# Mutating an antibody Fv against Myotis CEACAM21

The surface this antibody covers is a short strand and its flanking loops, plus a few neighboring residues, on carcinoembryonic antigen-related cell adhesion molecule 21 (CEACAM21) from Myotis. It mixes lysines and arginines with a glutamate and some hydrophobic side chains.

Target sequence: MEFPAAPARRGLVPWLGLLLAGPASVPTLLASNTTVTENEDAVVMTCYTDEIFITWLFNATSLQLKERMKLSRNRRTLTINPVRREDAGNYQCKVSNPVSSTESAPVELYVKY

Starting Fv: VH: DVQLQESGPGLVKPSQSLSLTCSVTGYSITSLFEWNWIRQFPGNKLEWMGYIDDKGNTAYNPSLKNRVSITRDTSKNQFFLKLNSVTAEDTARYYCTRFRQGLNYWGQGTLVTVSA VL: DIVMTQSQKFMSTSVGDRVSITCKASQNVYINLAWYQQKPGQSPKLLIYSLNQRNTGVPDRFTGSGSGTDFTLTINNMKSEDLADYFCQQDLSDPLTFGAGTKLELK

All structures and effects here are computational predictions, and none has been checked by experiment. HC and LC mark the antibody's heavy and light chains, each numbered sequentially. Every mutant is built on and compared with the reference, meaning the best design so far.

## CDR-H3 and CDR-L1 against the target loops

Mutating R to F at HC position 100 is predicted to impair binding. In the starting Fv, this CDR-H3 arginine forms a salt bridge with target E67 and hydrogen bonds to the backbone of target L65 and K66. Phenylalanine lies against the same residues without those polar bonds, and CDR-H1 loses contact with target T79 and N81. A rigid ring here may nudge the neighboring loop out of place.

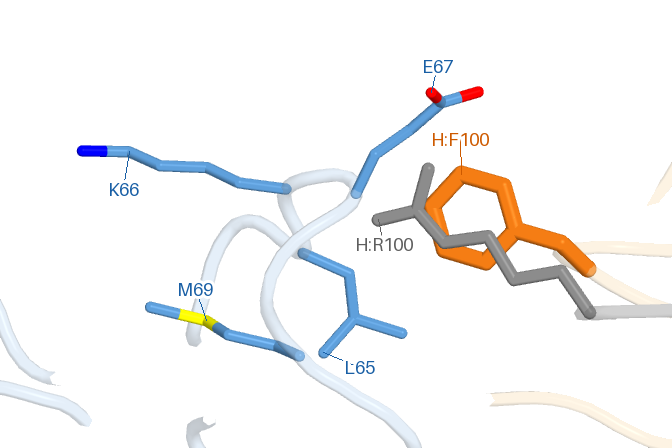
R to F at HC position 100, with the old side chain in gray, the new one in orange and target L65, K66, E67 and M69 in blue. The close-ups each come from a single predicted structure, whose polar contacts are dashed; only those that persist from model to model count as bonds in the text.

Changing Y to I at LC position 30 is computed to be favorable, and this mutant becomes the reference. Either side chain at this CDR-L1 site rests on target I52 and F53, so the contacts alone do not explain the gain. A compact aliphatic residue may simply fit that hydrophobic patch better.

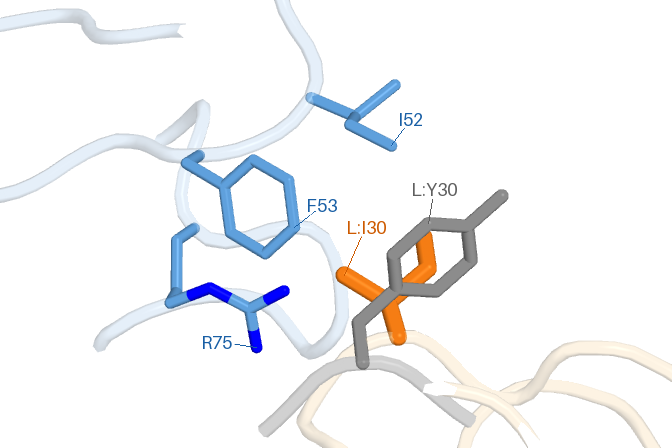
Y to I at LC position 30, beside target I52, F53 and R75.

## Along the central strand to target R73

Pairing F to W at HC position 33 with Y to F at HC position 51 is predicted to be strongly deleterious. In the reference, HC F33 in CDR-H1 sits on target M69 and K70, while HC Y51 in CDR-H2 only grazes target R73. The mutant cannot be placed reliably on the target. The larger indole might crowd the strand, but the effects of the two mutations cannot be separated.

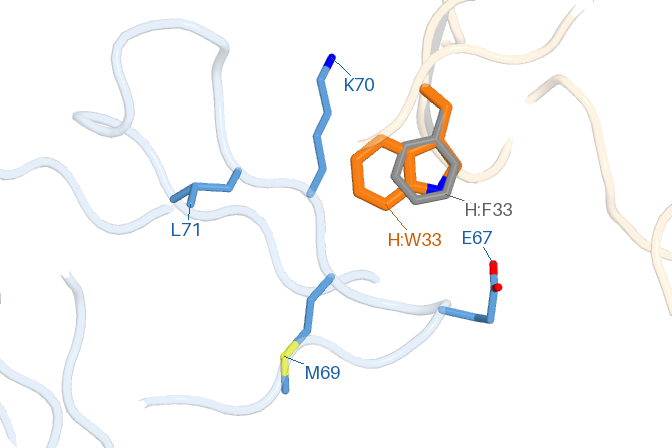
F to W at HC position 33, overlaid on the reference pose with target E67, M69, K70 and L71.

Q to L at HC position 101, in CDR-H3, is computed to be unfavorable. Leucine keeps the glutamine's contact with target L65 and adds one with target L71. That looks like a sensible hydrophobic match, and the contacts leave the setback unexplained.

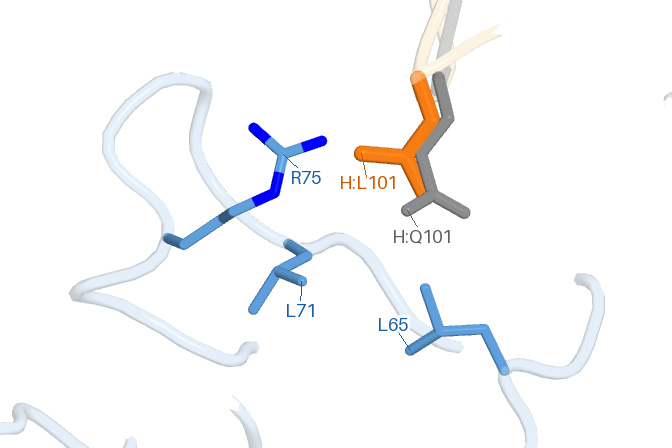
Q to L at HC position 101, near target L65, L71 and R75.

With E to Y at HC position 34, the prediction is severely impaired binding. This CDR-H1 glutamate forms a salt bridge with target R73, whereas the tyrosine mutant has no dependable pose. Lost charge, added bulk or both could be responsible.

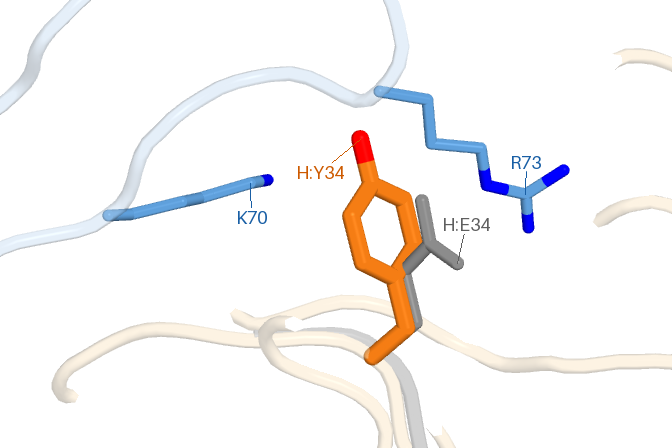
E to Y at HC position 34, superimposed on the reference pose with target K70 and R73.

A mutant combining L to G at HC position 32 and L to Q at LC position 96 is computed to be highly unfavorable. HC L32 in CDR-H1 nestles among target R68, M69, K70, T79 and N81, while LC L96 in CDR-L3 hardly reaches target R73. No convincing complex emerges for the mutant. Glycine removes a well-packed side chain and can loosen a loop, making it the likelier cause, though neither mutation is tested alone.

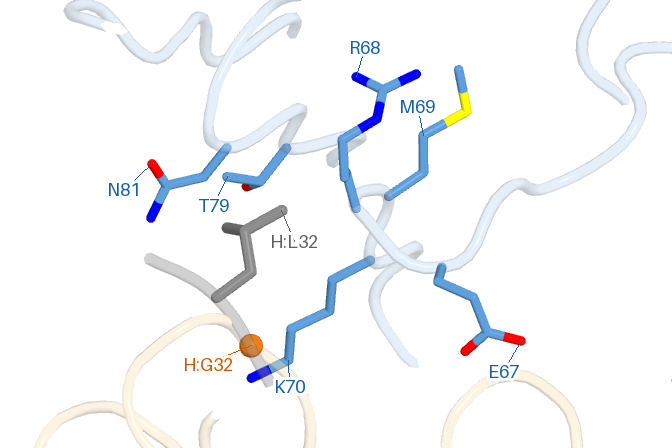
L to G at HC position 32, with target E67, R68, M69, K70, T79 and N81.

E to A at HC position 34 is predicted to impair binding sharply. The salt bridge to target R73 cannot form, and the docking becomes uncertain. Since small alanine fares poorly just as tyrosine does, the missing carboxylate is a more plausible explanation than crowding alone.

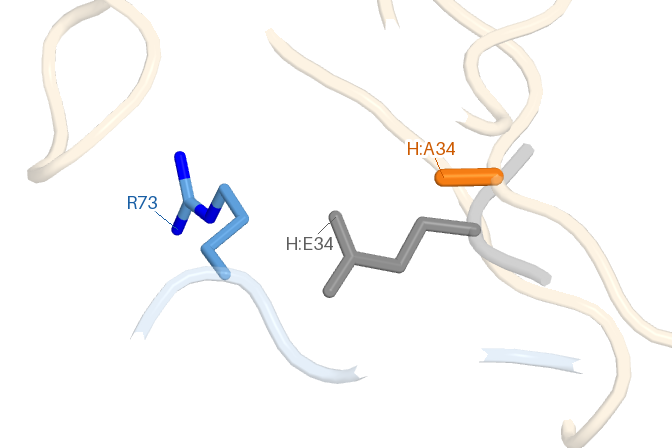
E to A at HC position 34, next to target R73.

In CDR-L3, D to Q at LC position 91 is predicted to be deleterious. Both residues make only marginal contact with target R73, and LC L96 settles against that arginine in the mutant. The aspartate may contribute longer-range attraction to this basic loop, which a neutral amide would lose.

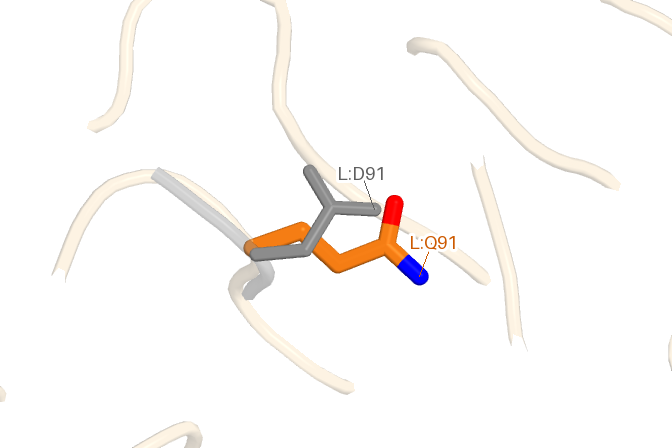
D to Q at LC position 91, with the reference overlaid on the mutant's pose and no target residue near enough to draw.

## The heavy chain loops around target E67, K70 and N81

Going from R to S at HC position 100 is predicted to improve binding, and the serine is carried forward. It makes no persistent target contact, giving up the arginine's salt bridge with target E67 and its backbone hydrogen bonds to target L65 and K66. Those losses do not explain a gain. Taken with the phenylalanine result, they suggest that accommodating a large side chain here may cost more than its contacts return.

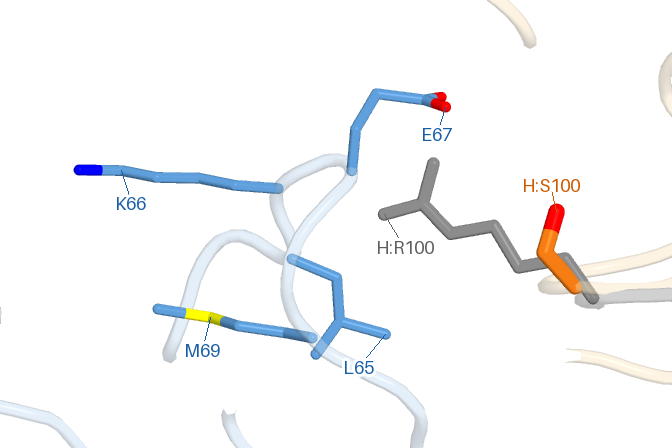
R to S at HC position 100, with target L65, K66, E67 and M69.

Together, S to T at HC position 31 and F to L at HC position 99 are predicted to be beneficial, so both enter the reference. In CDR-H1, threonine keeps the backbone hydrogen bond to target N81 and also packs against that residue. In CDR-H3, the phenylalanine only brushes target R73, and leucine has no lasting contact.

Elsewhere, HC E34 gains a salt bridge with target K70, HC Q101 hydrogen bonds to the backbone of target L71, and HC L103 meets target K66. The loops appear to seat more closely, although neither mutation can take the credit alone.

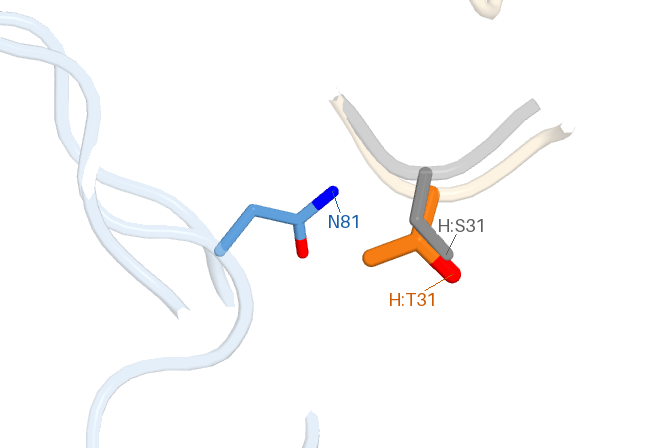
S to T at HC position 31, beside target N81.

E to W at HC position 34 is computed to be unfavorable. Salt bridges to target K70 and R73 give way to packing on the lysine, which now pairs with HC D54 in CDR-H2. That compensation may be why the penalty is smaller than for tyrosine or alanine, but the reference has also changed.

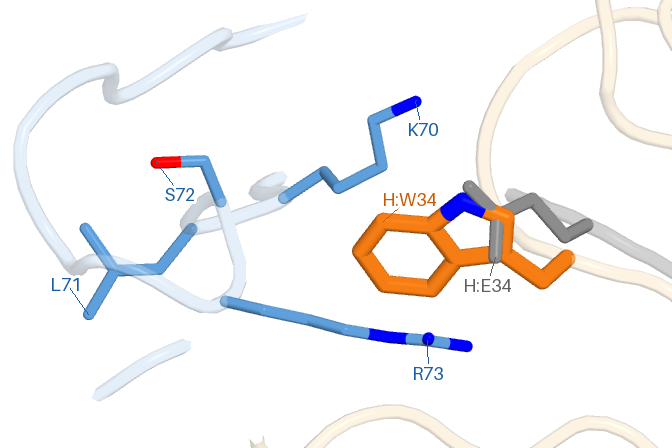
E to W at HC position 34, with target K70, L71, S72 and R73.

Predicted binding is impaired by T to Y at HC position 31. The backbone hydrogen bond to target N81 survives, but the threonine's packing is lost. The long aromatic side chain presumably cannot tuck in the same way.

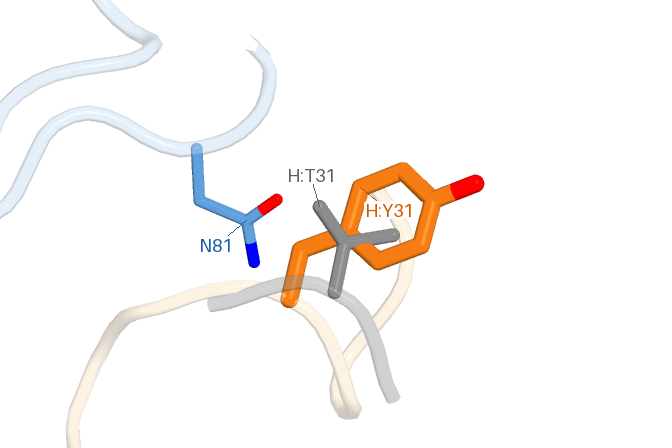
T to Y at HC position 31, next to target N81.

The mutation of R to Y at HC position 98 is predicted to be severely deleterious. This arginine at the base of CDR-H3 pairs with target E67, and the mutant yields no trustworthy pose. Tyrosine cannot supply the positive charge, which suggests the salt bridge is an anchor, though the ring may also fit poorly.

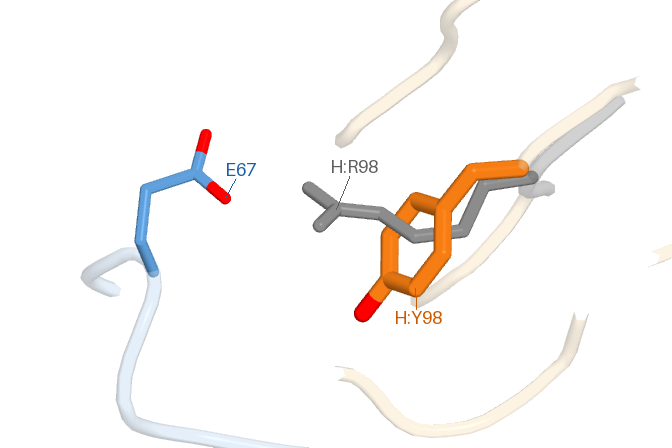
R to Y at HC position 98, laid over the reference pose with target E67.

Q to W at HC position 101 is predicted to be neutral, so the glutamine stays. Tryptophan retains the contact with target L65 and the hydrogen bond to the backbone of target L71, while spreading across target L71, R73 and R75. As with leucine here, touching more of the target brings no computed advantage.

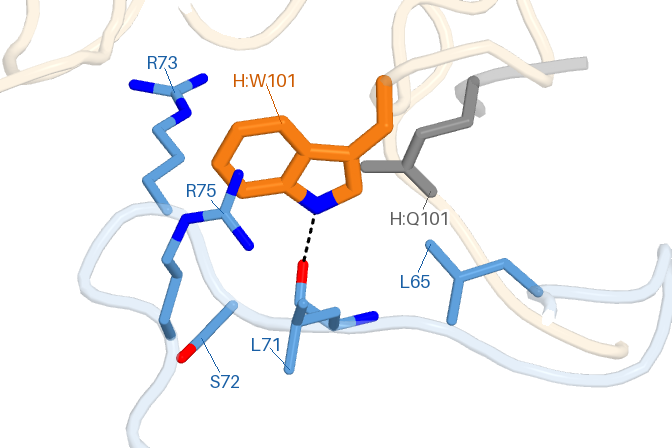
Q to W at HC position 101, among target L65, L71, S72, R73 and R75.

Combining F to H at HC position 33 with L to K at HC position 103 is computed to be unfavorable. Histidine trades the phenylalanine's packing on target E67, M69 and K70 for a hydrogen bond to the target E67 backbone. The lysine in CDR-H3 still touches target E67 but loses target K66, possibly through charge repulsion. HC Y27 also stops packing against target E67, and HC Q101 loses its hydrogen bond to target L71. Either mutation could be responsible.

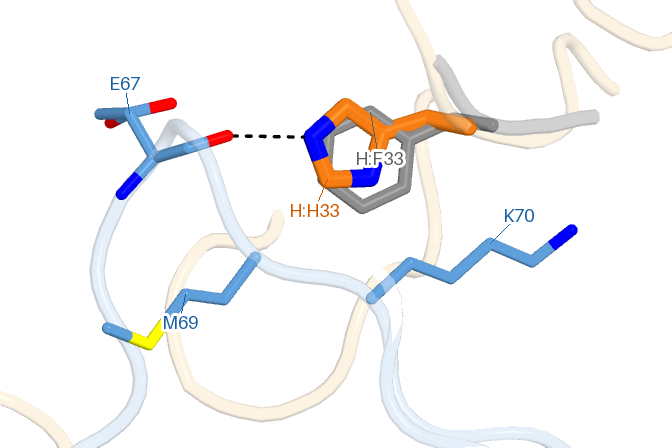
F to H at HC position 33, with target E67, M69 and K70.

## The interface as a whole

The best design carries Y to I at LC position 30, S to T at HC position 31, F to L at HC position 99 and R to S at HC position 100. It is predicted to bind far better than the starting Fv, with a confidently modelled interface.

Final Fv: VH: DVQLQESGPGLVKPSQSLSLTCSVTGYSITTLFEWNWIRQFPGNKLEWMGYIDDKGNTAYNPSLKNRVSITRDTSKNQFFLKLNSVTAEDTARYYCTRLSQGLNYWGQGTLVTVSA VL: DIVMTQSQKFMSTSVGDRVSITCKASQNVIINLAWYQQKPGQSPKLLIYSLNQRNTGVPDRFTGSGSGTDFTLTINNMKSEDLADYFCQQDLSDPLTFGAGTKLELK

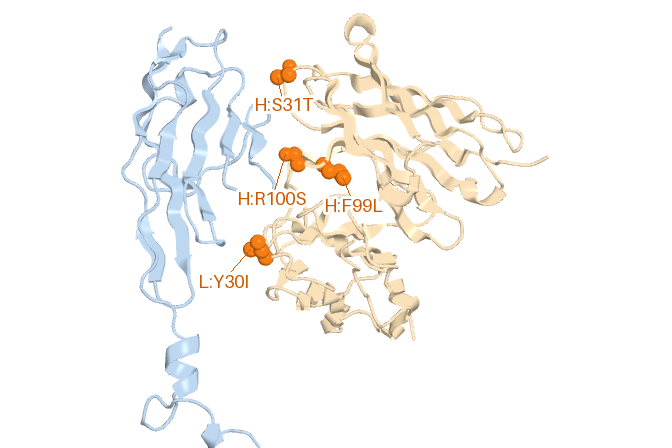
The final complex, with the target in pale blue, the Fv in pale orange and side chains that differ from the start as orange spheres.

The predictions favor matched charges: arginine at HC 98 for target E67, and glutamate at HC 34 for target K70 and R73. LC D94 also pairs with target R73, and aspartate is preferred to glutamine nearby at LC 91. Hydrophobic HC L32 and HC F33 cover the central strand and seem worth keeping, though that evidence comes from double mutants.

Around this core, the predictions favor compact residues: isoleucine at LC 30 against target I52 and F53, serine at HC 100, and threonine at HC 31 together with leucine at HC 99. Glutamine suffices at HC 101. They argue against neutralizing HC E34, HC R98 or LC D91, placing aromatic rings at HC 31 or HC 100, and choosing a side chain merely because it adds contacts.